How does a small helical protein grip a surface where greasy side chains sit among charged ones? The site considered here, on bacterial 6-carboxy-5,6,7,8-tetrahydropterin synthase, mixes the two across helices and a loop. A binder has to cover the nonpolar parts without stranding polar groups away from water.

The target's sequence is: MSSVFEIYVQTHFSAAHALNGYPGDCARVHGHNWIIDVFVRCRKLDDIGIGIDFRDIKKSVKNVLKGLDHFNLNDLPVFQDMNPTSENIARFLYRELSLQLNSDTATVSKVKVSETPGAGAFYWEEDI

The starting design is a 64-residue minibinder: RKLTPEELRELMFALFKEAMALFDNPKVSAADRKVLASYTLPLATGDSSGLEEAIAFIAKVRNQ

A model of the two together, with the target as the first chain:
């Protein structure tokens, strides 16, 4: 039998954005307290029962979010040809956190980005 | 000649895209892949403090 563990951390950052081409007030620069959930899948635990340390996940997330926190996201290079929507932020975070966290034993499985507590977008990639 | 803010942003985005493509290239060594991963975040977020080093490293990997 193959067992899978999926662990997560939730954090926040504050940033402004605008949605170019949107009809209405969201086309103007405005801010959110963005809620980020990062999910990591592992199949093996170490000798004390840990798949990946929450502190390591939090450290990597904090490092990535430093580049977004307190900025206007539209000014960042990565958002030059796309709106910084919850979907596009989730894809960016998924790819960057995968670079930092993926190992032989642990893989970022998905990222959720929410601009309000009740509405968010998941991003993940499937092999092949 | 100094780049305008827009030109710098465009350059950093182009470098970010190339770094990601090189990271996914199976011919790139594991050691080089790890170094590329250290540049993707600053390039994506506009932190130009290590930009000369990133340009030089990406060019080195591109030419292998």

Every structure and outcome below comes from a prediction model, and no binding was measured. Each design is built on the best one so far, called the baseline, and compared with it. Edits always refer to the binder.

## Glycine at position 13

Phe13, on the binder's first helix, rests against the target's Pro77, Val78 and Asp81. What happens when F13G removes its side chain?

The design is a better predicted binder and becomes the baseline. Gly13 only grazes Pro77, but binder Lys17 and Asp24 gain salt bridges with target Asp81 and Arg95, respectively, and binder Leu41 reaches target Glu96. The ring may have been keeping the binder from settling into these contacts.

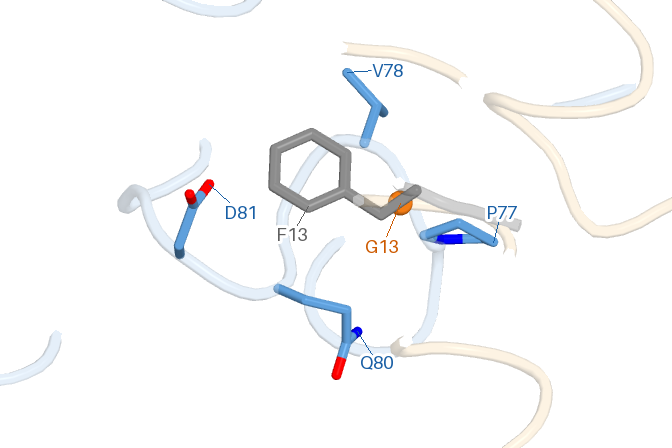
F13G beside target Pro77, Val78, Gln80 and Asp81, with the old side chain in gray, the new residue in orange and target residues in blue. Only one of the repeated predictions is pictured each time, with dashes for its possible hydrogen bonds; the discussion ignores those that don't recur across predictions.

## Proline at position 41

In the second helix, Leu41 touches target Asn63, Val64 and Glu96. How does L41P fare?

It is computed to be strongly unfavorable, and the binder can no longer be placed reliably. Proline lacks the backbone NH used in helical hydrogen bonding, so it probably distorts this helix.

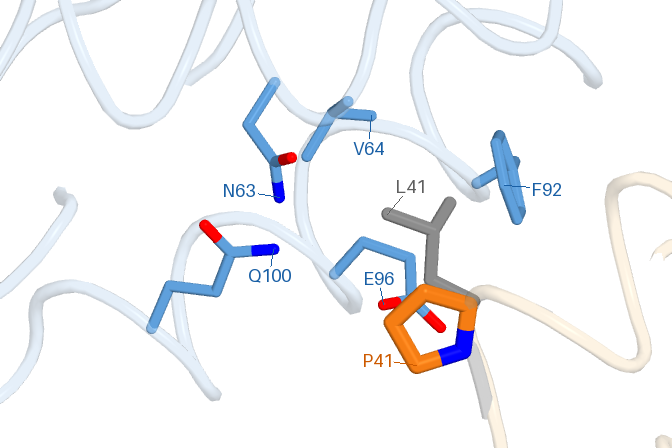
L41P laid onto the baseline's pose, near target Asn63, Val64 and Glu96.

## Glutamate at position 17

Lys17 forms a salt bridge with the target's Asp81. What does reversing its charge with K17E do?

The result is a poorer predicted binder. Glu17 loses the bridge and merely brushes target Met82. A carboxylate is probably unwelcome so near the acidic Asp81, and the baseline keeps its lysine.

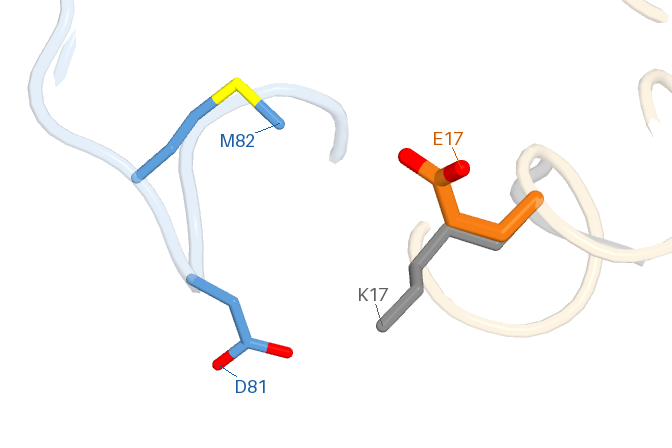
K17E with target Asp81 and Met82.

## Aromatics at positions 20 and 41

Met20 lies against target Arg95 and Leu99, and Leu41 against Asn63, Val64 and Glu96. How does the site respond to M20W+L41Y?

Predicted binding is about the same, so neither edit is kept. Trp20 contacts target Arg91, Phe92 and Arg95. Tyr41 hydrogen-bonds to the target backbone at Asn63, Val64 and Gly67 and leans on Val64, Phe92 and Glu96. Binder Arg9 adds target Leu76 and Pro77, while positions 20 and 40 lose target Leu99. Gains and losses may cancel.

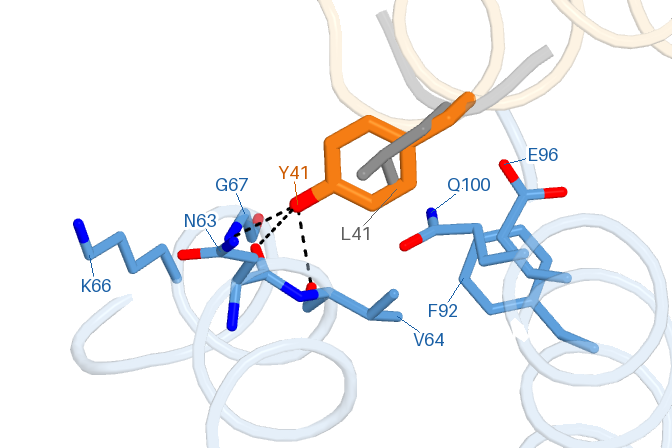
L41Y among target Asn63, Val64, Gly67, Phe92 and Glu96.

## Isoleucine at position 43

Leu43, in the second helix, makes only glancing contact with target Pro77. Does swapping it for its isomer, L43I, matter?

This is a far poorer predicted binder. Ile43 skims Pro77 just as leucine does, so the contacts do not explain the drop. One possibility is that branching close to the backbone disturbs the binder's own helix.

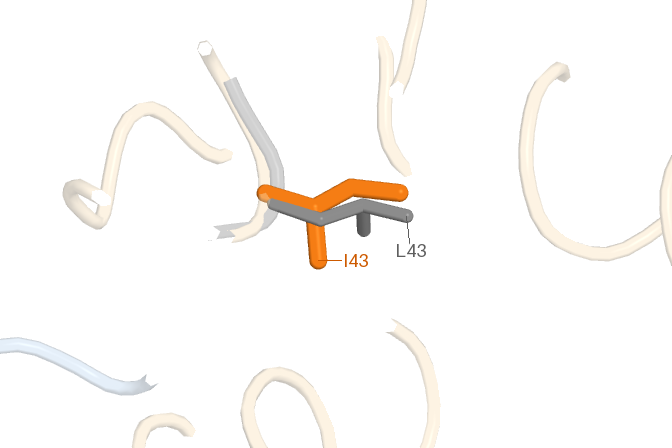
L43I, with no target residue near enough to be drawn.

## Leucine at position 44

Ala44, late in the second helix, nestles against target Val78 and Phe92 and shares a backbone-to-backbone hydrogen bond with Val78. What follows from A44L?

The edit is computed to be highly unfavorable, leaving no dependable binding pose. Leucine's forked side chain may fit poorly here and pull the two backbones apart, though that remains a guess.

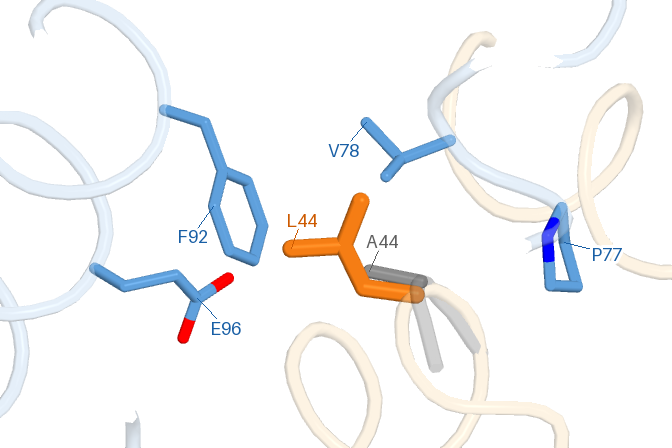
A44L laid onto the baseline's pose, with target Pro77, Val78, Phe92 and Glu96.

## Methionine at position 16

From the first helix, Phe16 also meets target Val78 and Phe92. What is the effect of F16M, which trades the ring for a flexible chain?

Methionine makes a poorer predicted binder. It retains Val78 but loses Phe92. The bridge from binder Asp24 to target Arg95 also goes, as does a contact between binder Ala37 and target Leu99. A rigid ring seems better able to span this nonpolar patch.

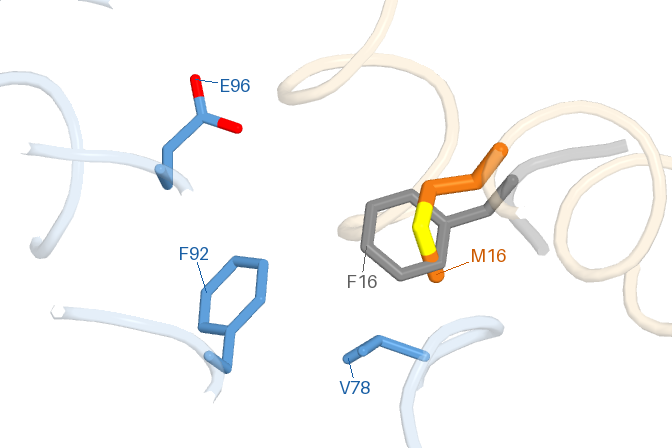
F16M facing target Val78, Phe92 and Glu96.

## Glutamate at position 9

Arg9, early in the first helix, lies along target Asp75 and Gln80. How does R9E compare with the baseline?

The reversal is computed to be very unfavorable, and no reliable pose emerges. Although Arg9 has no modelled salt bridge, its positive charge plausibly suits the neighborhood of Asp75, which would repel glutamate.

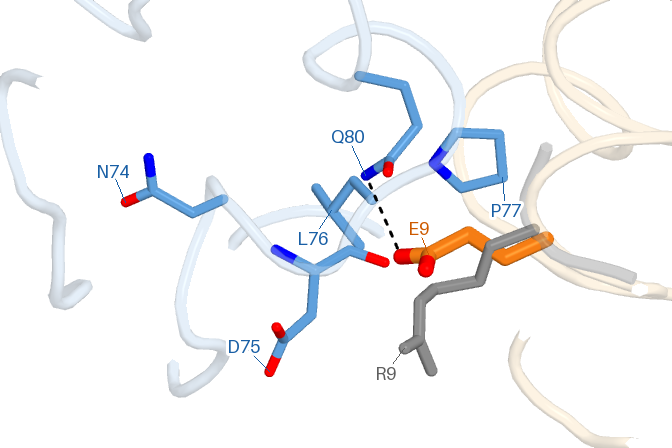
R9E near target Asp75, Leu76, Pro77 and Gln80.

## Tryptophans at positions 24 and 45

Asp24, in the first helix, pairs with target Arg95, while Thr45, in the second, touches target Gly67. What comes of D24W+T45W?

The pair is computed to be roughly neutral, and the baseline stands. Trp24 gives up the bridge and meets target Ser98. Trp45 covers target Val64, Lys66 and Gly67 and hydrogen-bonds to the Val64 backbone, while binder Thr40 loses target Leu99. The new contacts may simply offset the lost ones.

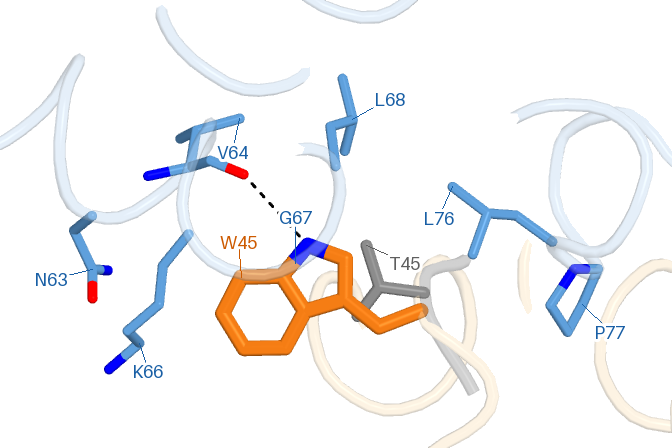
T45W alongside target Val64, Lys66 and Gly67.

## Lysine at 10, tyrosine at 16

Glu10, in the first helix, has no consistent target partner, and Phe16 sits on target Val78 and Phe92. Where does E10K+F16Y lead?

It gives a better predicted binder, and both edits join the baseline. Tyr16 keeps the ring's contacts, and Lys10 just reaches target Gln80. The lysine's charge may suit this acidic stretch of the target, or the tyrosine hydroxyl may help, but neither edit can be credited alone.

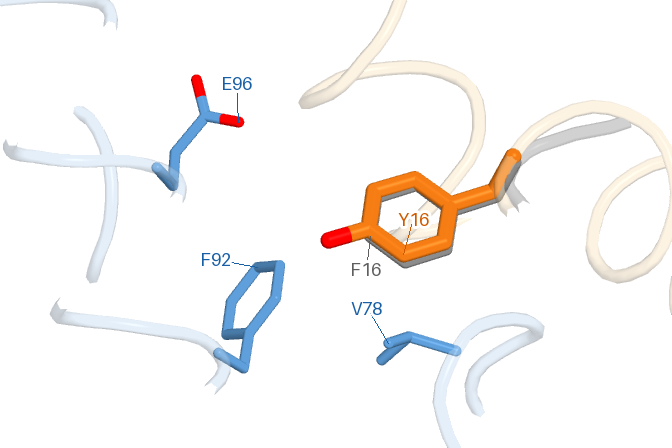
F16Y with target Val78, Phe92 and Glu96.

## Glutamate at 2, isoleucine at 23

Lys2, in the opening loop, makes no lasting contact with the target, whereas Phe23, in the first helix, touches target Leu99. What does K2E+F23I change?

Together the edits are computed to be favorable, and both are carried forward. Glu2 still has no steady partner and Ile23 still meets Leu99, so the contacts reveal neither the cause nor which edit matters.

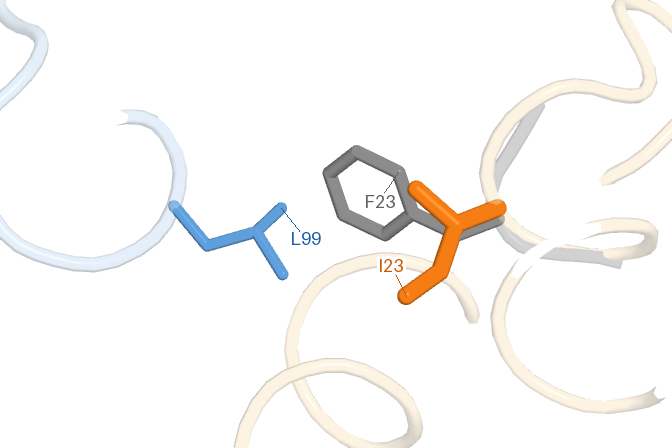
F23I next to target Leu99.

## Lysine at position 37

Ala37 presents its methyl group to target Leu99 from the second helix. How does the longer, charged side chain of A37K do?

The design is a poorer predicted binder. Lys37 still touches Leu99, so the cost may lie in bringing a charge up to a nonpolar patch.

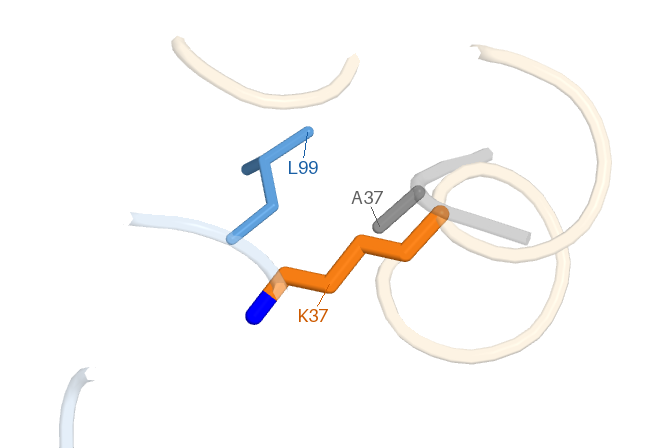
A37K beside target Leu99.

## Tyrosine at 40, isoleucine at 46

Thr40, in the second helix, hydrogen-bonds to target Glu96 and touches Leu99. Gly46, in the following loop, grazes target Pro77. What happens with T40Y+G46I?

The combination is computed to be strongly unfavorable. Tyr40 contacts Glu96 and Leu99 without the hydrogen bond, and Ile46 reaches target Phe71 and Leu76. Binder Arg9 gains a hydrogen bond to the backbone of target Asp75, but binder Met20 and Ile23 leave Leu99. Bulk at either edited position may be tilting the binder.

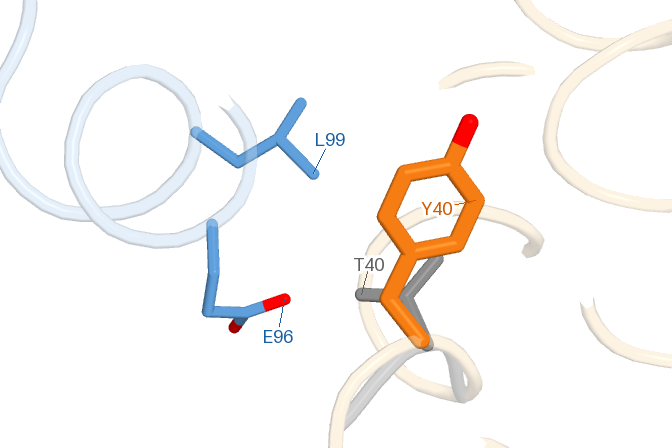
T40Y with target Glu96 and Leu99.

## Leucine at 37, lysine at 41

Ala37 borders target Leu99, and Leu41 contacts target Asn63, Val64 and Glu96. How does A37L+L41K turn out?

A much poorer predicted binder results. Leu37 keeps Leu99, though binder Thr40 loses it. Lys41 touches Val64, hydrogen-bonds to the Asn63 backbone and uses its own backbone to bond with Glu96. Binder Arg9 adds target Leu76, Pro77 and a hydrogen bond to Gln80. Partly burying lysine's charge, or crowding at position 37, could outweigh these gains.

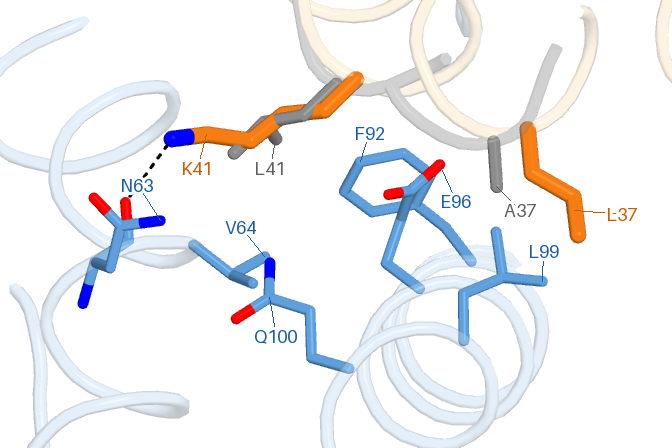
A37L+L41K near target Asn63, Val64, Glu96 and Leu99.

## Tryptophan at position 44

Ala44 contacts target Val78 and Phe92, with its backbone bonded to that of Val78. What does the largest side chain do in A44W?

Predicted binding is essentially unchanged, and alanine stays. Trp44 loses the backbone bond but reaches target Leu68, Leu76, Val78, Phe92, Leu93 and Glu96. Both it and the backbone of binder Leu41 hydrogen-bond to Glu96. Size alone therefore cannot explain the leucine result; the flat indole may recover enough contact to pay for its bulk.

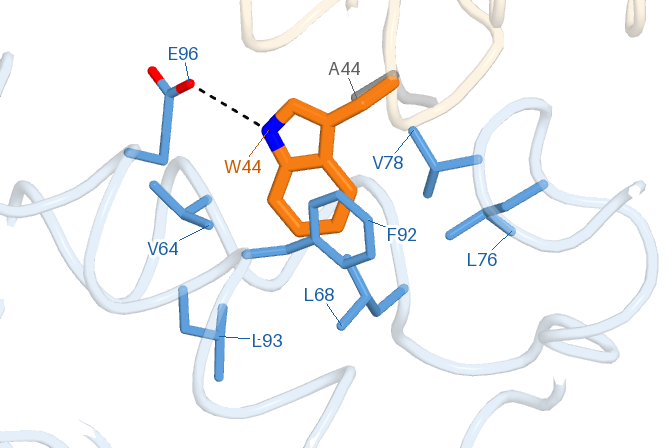
A44W surrounded by target Leu68, Leu76, Val78, Phe92, Leu93 and Glu96.

## Histidine at position 24

Asp24 forms a salt bridge with target Arg95. What is the effect of D24H?

The edit is computed to be about neutral and is not adopted. His24 has no stable target contact, while binder Arg9 picks up target Leu76 and Pro77. Together with the Trp24 design, this suggests that the bridge is dispensable.

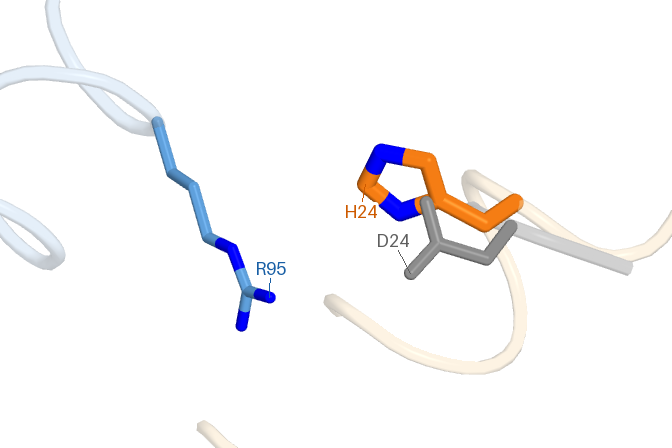
D24H with target Arg95.

## What this target wants

The best design combines K2E+E10K+F13G+F16Y+F23I and is a far better predicted binder than the start, with a confidently modelled interface. Its sequence is: RELTPEELRKLMGALYKEAMALIDNPKVSAADRKVLASYTLPLATGDSSGLEEAIAFIAKVRNQ

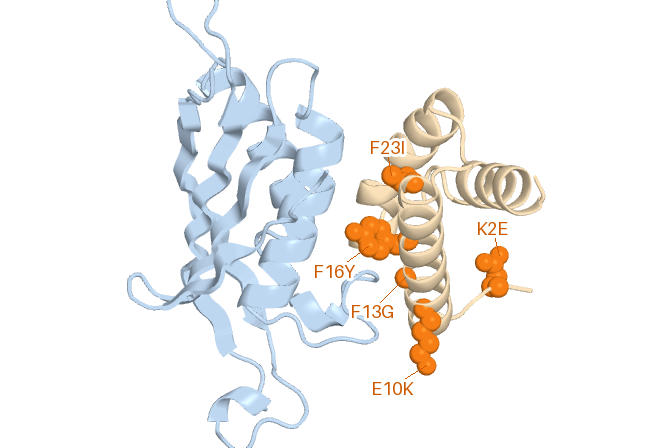
The final complex, with the target in pale blue, the binder in pale orange and side chains that differ from the start as orange spheres.

The predictions favor a nonpolar center over target Val78 and Phe92, supplied by an aromatic ring at binder position 16 and by alanine at 44, with its backbone hydrogen bond. Tryptophan is a comparable alternative at 44. Binder Met20, Ile23 and Ala37 gather around target Leu99, a small hydroxyl side chain at 40 bonds to target Glu96, and leucine at 41 covers target Val64.

Along the acidic edge, the predictions favor positive residues at binder positions 9 and 17, facing target Asp75 and Asp81, and glycine over phenylalanine at 13. Position 24 is forgiving.

They disfavor glutamate at 9 or 17, methionine at 16, lysine at 37, proline at 41, isoleucine at 43 and leucine at 44. T40Y+G46I and A37L+L41K are also computed to be unfavorable as pairs, even though both create new contacts.